Client: The target is a DUF3168 domain-containing protein: MQIVTQILQLAGPRAEFLRHSERPWSSATFAGARHTVALTFQGNEAIEAGEQFIEALADHEFVIPGHLVADAALRGSDHVNGAPPRLSVEIEILLLDDI

The starting nanobody, numbered sequentially like the target, is: EVQLVESGGGLVQPGGSLRLSCAASGFTFDDYDMYWVRQAPGKGLEWVATISYSGSFIYYVDSVKGRFTISRDNAKKSLYLQMNSLRAEDTAVYYCAREIDDDDEFDPDWHARLYRGQGTLVTVSS

Backbone model:
């Protein structure tokens, strides 16, 4: 729950939630889940916010009690010209269970 | 092979209830998020509900919030949709769906890229 909320807070009020999925993830040492969050930004002002979100993502410190955010990165984006124009983005987050 | 078999559809009056079931086989059910999608006569697919693999995250389309409840039983490899307060606009073929294994493809129209069963018809007659 908190990771989706923090992603939306970083993306700003012009982001529209599109999709969230999670998949179990483990290694020899760690366990957790890989989260995918997709957002859409409709209109020129929203698209500018989406571009700023993409830039901010790499440096943002997510703090989620009980978990370690091991990675948070853009997986892909889709830009459709139109009226209104639309930018859709997909973010992948590796969220590890903390001891 | 992935198999999804829906059941529980039928004819019901407005305000009535139905419970849909989906039996899953051919994959590790416990590792996948599951979905209900529906297709009204002459319309495209509409996403209805999502439940994450653990059951920890649940989402609904706005038109069904408060009326429909998605649930899963991982031990029985089964997905459910409890539909209450049914309306004529809920008439559709309902499909149980699983996400595809997709490493590098992002598609904002993700509903069309799901594995789904043959569907079960729900008719709500006014």
């Amino acid at each position: 729950m908190q990771i989706v909320t923090q992603i939306l807070q970083l993306a700003g009020p012009r982001a529209e939630f599109l999709r969230h999925s999670e998949r179990p993830w483990s290694s020899a040492t760690f366990a957790g889940a890989r989260h995918t969050v997709a957002l859409t930004f409709q209109g020129n002002e929203a698209i500018e916010a989406g571009e700023q979100f993409i830039e901010a993502l790499a440096d943002h410190e997510f703090v989620i009690p009980g978990h370690l955010v091991a990675d948070a990165a853009l997986r892909g984006s889709d830009h459709v010209n139109g009226a209104p124009p639309r930018l859709s983005v997909e973010i992948e987050i590796l969220l590890l269970d903390d001891i | 092979e992935v198999q999804l078999v829906e059941s529980g559809g039928g004819l019901v009056q407005p305000g009535g209830s139905l419970r849909l079931s989906c039996a899953a086989s051919g994959f590790t059910f416990d590792d996948y998020d599951m979905y209900w999608v529906r297709q009204a006569p002459g319309k495209g697919l509409e996403w209805v509900a999502t439940i994450s693999y653990s059951g920890s995250f649940i989402y609904y389309v706005d038109s069904v919030k408060g009326r429909f409840t998605i649930s899963r039983d991982n031990a029985k490899k089964s997905l459910y949709l409890q539909m209450n307060s049914l309306r004529a606009e809920d008439t559709a073929v309902y499909y149980c769906a699983r996400e595809i294994d997709d490493d590098d493809e992002f598609d904002p129209d993700w509903h069309a890229r799901l594995y789904r069963g043959q569907g079960t018809l729900v008719t709500v007659s006014s």

Consultant: All structures and binding changes here are predictions rather than measurements.

Client: What does D33S+W110F do to the nanobody?

Consultant: Predicted binding is reduced. Originally, binder Asp33 touches target Ser21 and hydrogen-bonds to the backbone of target Glu22, while binder Trp110 rests against target Arg19. Smaller side chains may reach less well, but the variant has no reliable placement to show this. The starting design remains the template.

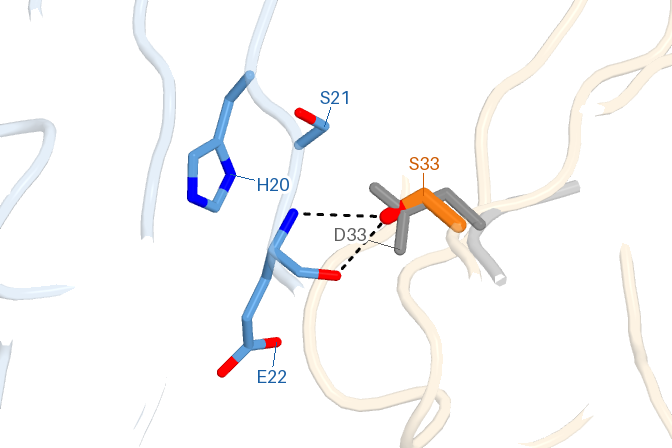
D33S near target His20, Ser21 and Glu22, with the old side chain gray, the new orange and the target blue. The close-ups each come from a single predicted structure, whose polar contacts are dashed; the discussion ignores those that don't recur across predictions.

Client: And Y53W+F106Q?

Consultant: It sharply reduces predicted binding. Binder Tyr53 in CDR2 lies along target Glu22, Arg23 and Pro24, and binder Phe106 in CDR3 covers a target patch including Ser77, Asp78 and Glu90. No dependable complex emerges, so crowding at 53 and lost aromatic packing at 106 are only possibilities.

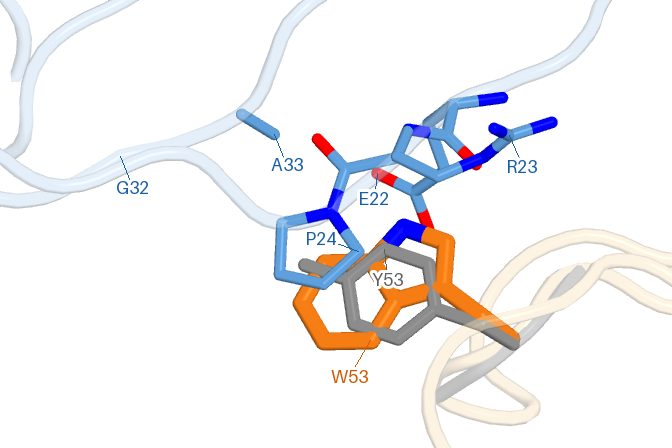
Y53W overlaid on the template's pose, with target Glu22, Arg23, Pro24, Gly32 and Ala33.

Client: What about Y53R+D103A?

Consultant: Predicted binding is greatly reduced, and the new contacts are uncertain. Binder Asp103 makes a backbone hydrogen bond with target Arg75, which alanine might keep. Replacing the binder's tyrosine ring with a positive charge beside target Arg23 is a plausible cause, though not isolated.

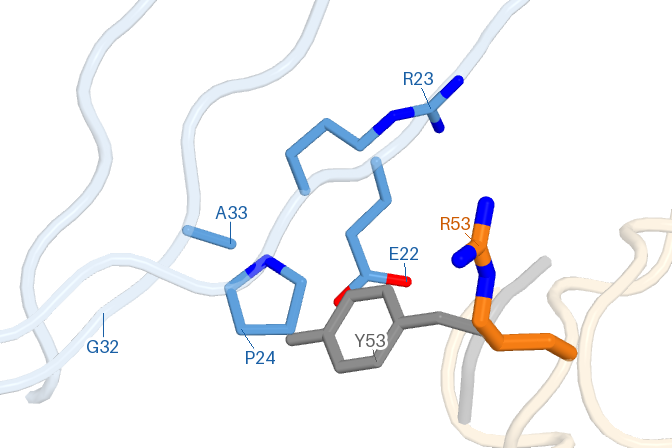
Y53R beside target Glu22, Arg23 and Pro24.

Client: How does P108K+W110E fare?

Consultant: There is a large reduction in predicted binding. Binder Pro108 sits against target Asp78 and Ser88, and binder Trp110 against target Arg19. The new charges look complementary, yet no convincing arrangement results, suggesting that charge cannot replace this packing.

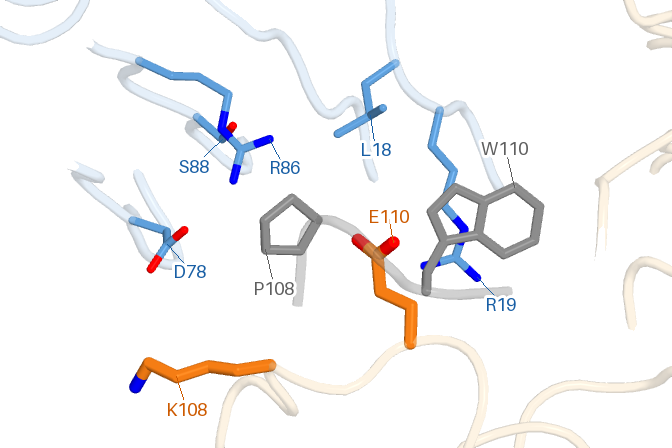
P108K+W110E overlaid on the template's pose, near target Arg19, Asp78 and Ser88.

Client: And D107N+W110F?

Consultant: Predicted binding is improved, making this the template. Binder position 107 has no lasting target contact either way, and Phe110 still meets target Arg19. Elsewhere, binder Asp102 gains a backbone hydrogen bond with target Arg75, and binder Asp103 a salt bridge with target Arg23. However, binder Glu99 loses its salt bridges to target Arg19 and Arg23, binder Ser54 loses its hydrogen bond to target Glu22, and binder Arg113 approaches the similarly charged Arg19. CDR3 seems to resettle, with neither mutation separately creditable.

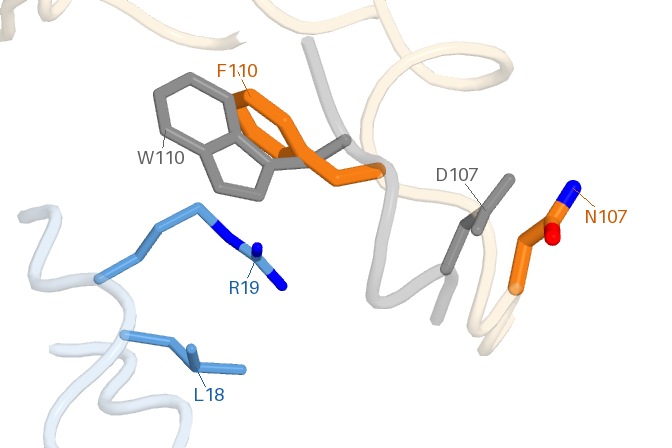
D107N+W110F with target Leu18 and Arg19.

Client: What comes of D31Y+D33Y?

Consultant: Predicted binding is strongly reduced. In CDR1, Asp31 touches target Pro24, while Asp33 fits against target Ser21 and Glu22, bonding to the latter's backbone. Tyrosines may be too bulky here, though their placement is unresolved.

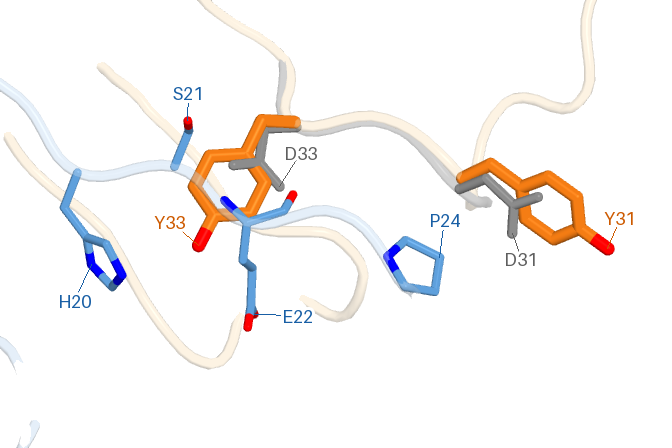
D31Y+D33Y overlaid on the template's pose, with target His20, Ser21, Glu22 and Pro24.

Client: How about D102E+F110W?

Consultant: This improves predicted binding and becomes the template. Binder Glu102 only grazes target Arg75, where aspartate made a backbone hydrogen bond, and the restored Trp110 leans on target Arg19. Target Arg23 trades its salt bridge with binder Asp103 for a backbone hydrogen bond with binder Asp31. The broader ring may suit arginine's flat, charged end, but either mutation could be responsible.

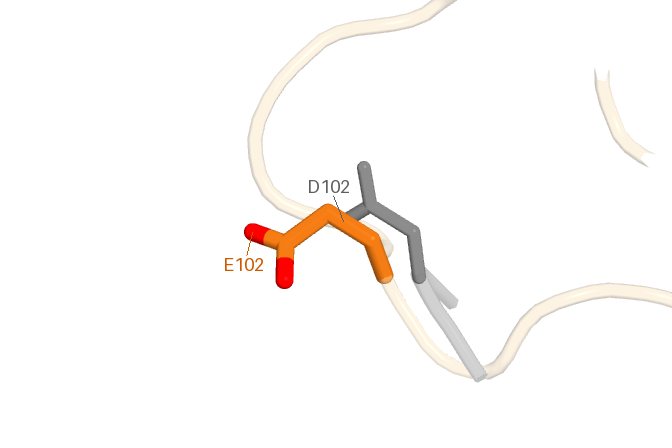
D102E, with no target residue close enough to draw.

Client: And Y32Q+W110Y?

Consultant: Predicted binding is much reduced, with no trustworthy geometry. The template sets Tyr32 against target Arg23 and Trp110 against target Arg19. Aromatic faces pair well with arginine, so removing one ring and shrinking the other may weaken those contacts.

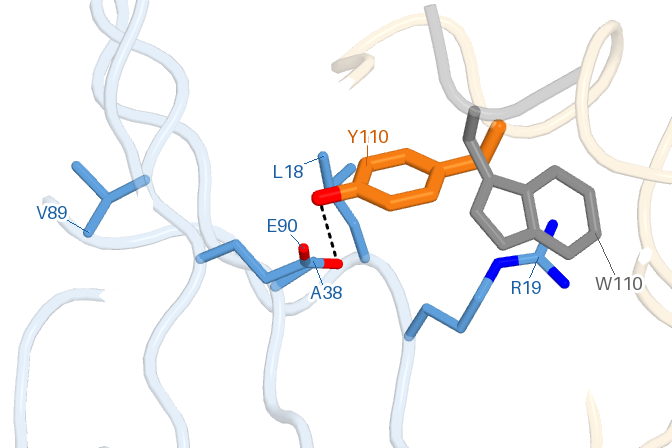
W110Y near target Leu18, Arg19 and Glu90.

Client: What does I100K+E105S do?

Consultant: It leaves predicted binding essentially unchanged, and the template stays. Neither binder position steadily engages the target before or after, which probably explains the tolerance. Binder Glu102 settles against target Arg75 without evident benefit.

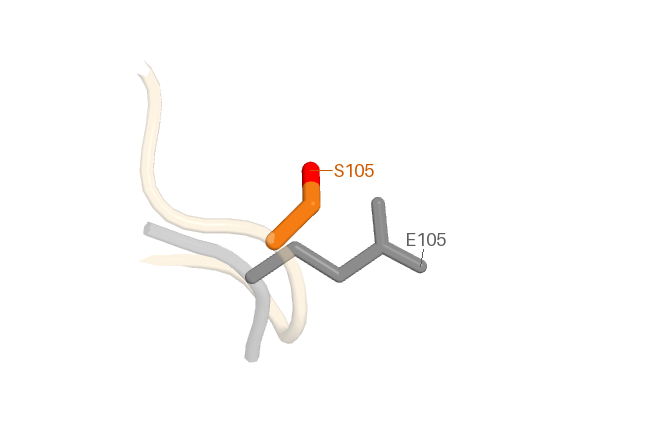
E105S, with no target residue within drawing range.

Client: And Y53K+R113N?

Consultant: Predicted binding is heavily reduced. The binder gives up the ring lining target Glu22 through Pro24, plus Arg113, which forms a salt bridge with target Glu90 despite lying near target Arg19 and Arg75. Either loss could matter, as the variant cannot be placed reliably.

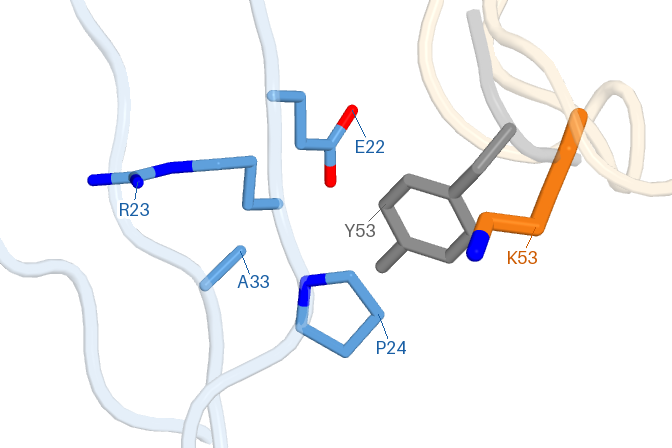
Y53K with target Glu22, Arg23, Pro24 and Ala33.

Client: What happens with T50H+P108H?

Consultant: Predicted binding is greatly reduced. Binder Thr50 only brushes target His20, whereas His50 bonds to that residue's backbone and touches target Ser21. Binder His108 replaces proline's packing with a hydrogen bond to target Asp78, and binder Glu99 again pairs with target Arg19. But binder Asp31 loses its backbone bond with target Arg23, and binder Asp33 and Phe57 lose packing against target Glu22 and Ser21, respectively. The new polar contacts apparently cost the existing fit.

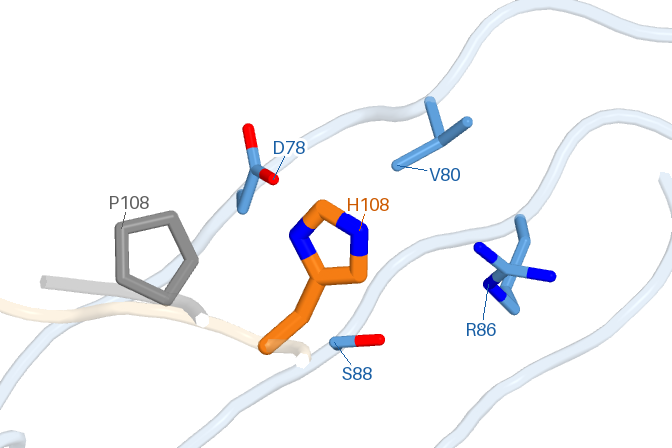
P108H with target Asp78, Val80, Arg86 and Ser88.

Client: And F57Y+Y59G?

Consultant: It severely reduces predicted binding, leaving the docking uncertain. Binder Phe57 spans target His20 through Glu22, while binder Tyr59 contacts target Phe17 and hydrogen-bonds to target His20. Glycine removes that side chain and may loosen the backbone, although the added hydroxyl at 57 could also hurt.

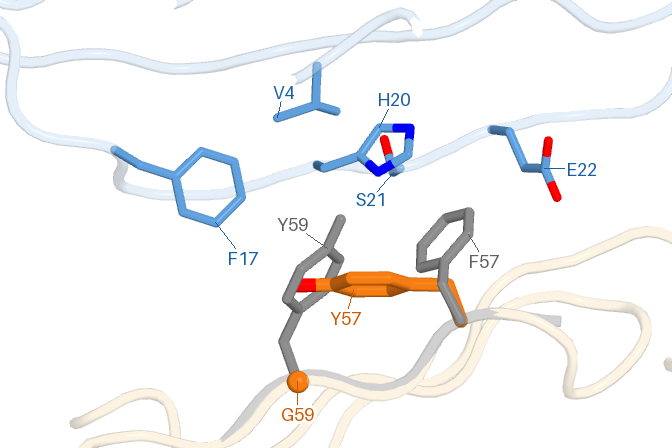
F57Y+Y59G overlaid on the template's pose, near target Phe17, His20, Ser21 and Glu22.

Client: How does F106W+W110M turn out?

Consultant: Predicted binding is sharply reduced. Binder Phe106 now nestles against target Arg75, Gly76, Ser77 and Glu90, where tryptophan may not fit, and methionine at 110 offers target Arg19 no ring. Without a credible structure, both explanations are tentative.

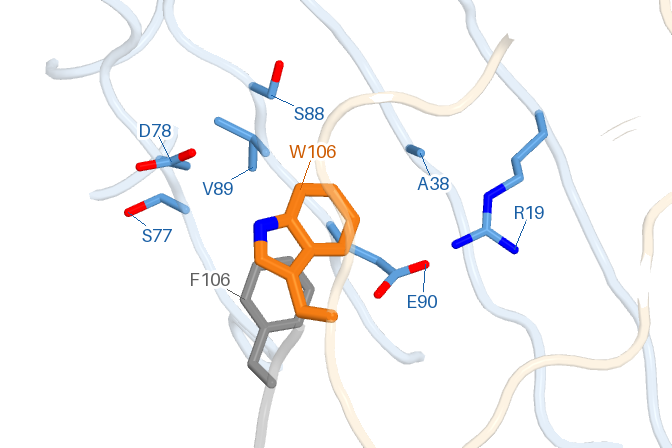
F106W near target Ser77, Asp78 and Glu90.

Client: And W110H+R113D?

Consultant: The reduction in predicted binding is large, and no clear binding mode appears. Histidine offers target Arg19 less surface than tryptophan, while aspartate could repel target Glu90, the partner of binder Arg113.

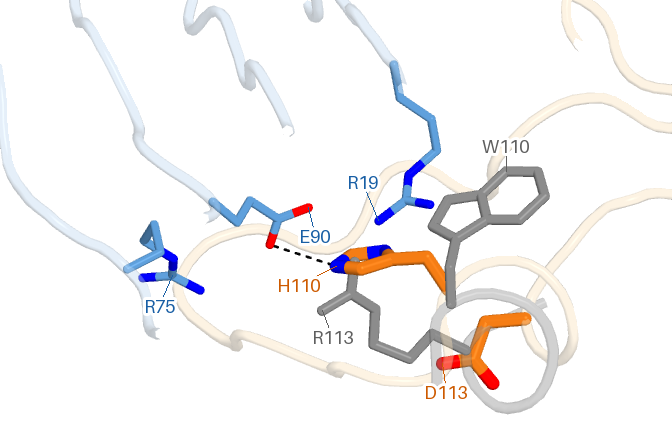
W110H+R113D with target Arg19, Arg75 and Glu90.

Client: What about Y32W+G55R?

Consultant: Predicted binding is improved, and both mutations enter the template. Binder Trp32 keeps tyrosine's contact with target Arg23, perhaps covering it better. Binder position 55 makes no persistent contact before or after, but could act indirectly. Binder Ser52 gains a hydrogen bond to target Glu22, while binder Asp101 loses a salt bridge to target Arg23.

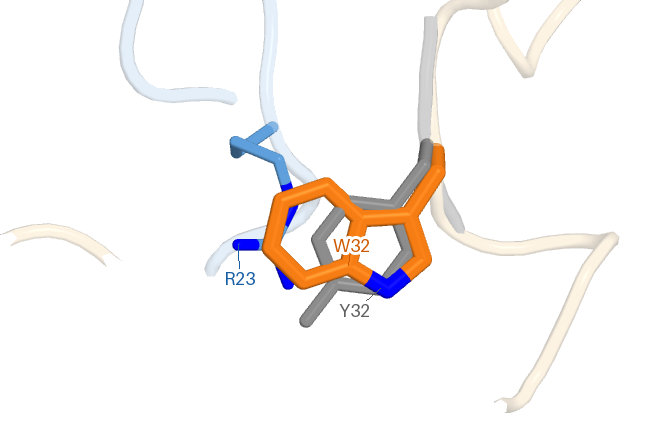
Y32W beside target Arg23.

Client: And Y53R+D103L?

Consultant: Predicted binding is strongly reduced, with no settled orientation. Binder Asp103 only skims target Arg75, so suspicion falls on losing binder Tyr53 from target Glu22 through Pro24. Every replacement of that tyrosine fares badly, though always alongside another mutation.

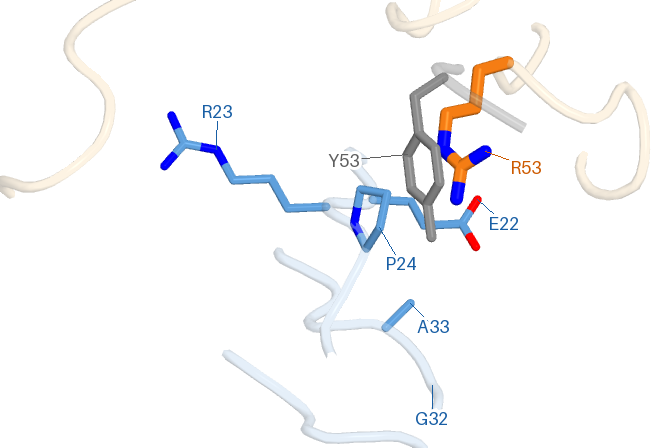
Y53R with target Glu22, Arg23, Pro24, Gly32 and Ala33.

Client: What follows from D31T+Y35T?

Consultant: Predicted binding is much reduced. Binder Thr31 keeps aspartate's contacts with target Arg23 and Pro24 and adds a hydrogen bond to Arg23. Binder position 35 loses a faint contact with target Ser21, and binder Phe106 parts from target Arg75. These modest changes do not readily explain so large a drop.

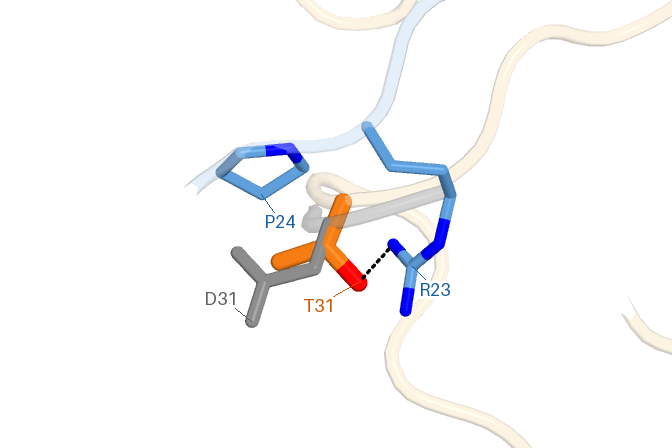
D31T beside target Arg23 and Pro24.

Client: And D31N+W32S?

Consultant: This reduces predicted binding. Binder Asn31 still touches target Pro24 but loses the backbone bond with target Arg23, and binder Ser32 lacks tryptophan's packing against that arginine. A salt bridge from binder Glu99 to Arg23 apparently fails to compensate.

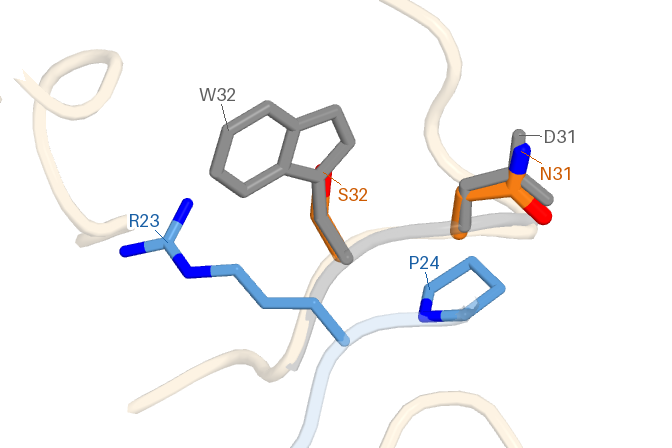
D31N+W32S beside target Arg23 and Pro24.

Client: Which design is best overall?

Consultant: The template carrying Y32W+G55R+D102E+D107N, with greatly improved predicted binding over the start and a confidently modelled interface: EVQLVESGGGLVQPGGSLRLSCAASGFTFDDWDMYWVRQAPGKGLEWVATISYSRSFIYYVDSVKGRFTISRDNAKKSLYLQMNSLRAEDTAVYYCAREIDEDDEFNPDWHARLYRGQGTLVTVSS

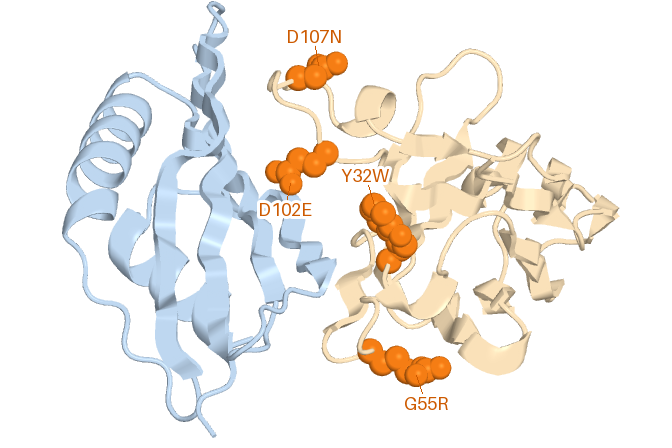
The final complex, with the target pale blue, the binder pale orange and side chains differing from the start as orange spheres.

Client: What does this target want from a binder?

Consultant: The predictions favor aromatic side chains along the target stretch from Phe17 to Pro24: binder Trp110 on target Arg19, Trp32 on Arg23, Tyr53 across Glu22 to Pro24, and Phe57 and Tyr59 around His20. Small polar binder residues supply hydrogen bonds, Asp31 with target Arg23, and Asp33, Ser52, Ser54 and Ser56 with target Glu22. On the other target strands, binder Phe106 covers Arg75 to Ser77, binder Pro108 meets Asp78, and binder Arg113 pairs with Glu90.

Because the mutations come in pairs, individual preferences remain inferences. Still, the predictions tolerate change at peripheral binder positions such as 55, 100, 105 and 107. They disfavor swapping interface rings for charged or small residues, adding bulk at positions such as 33 and 106, and gaining hydrogen bonds at the expense of existing packing.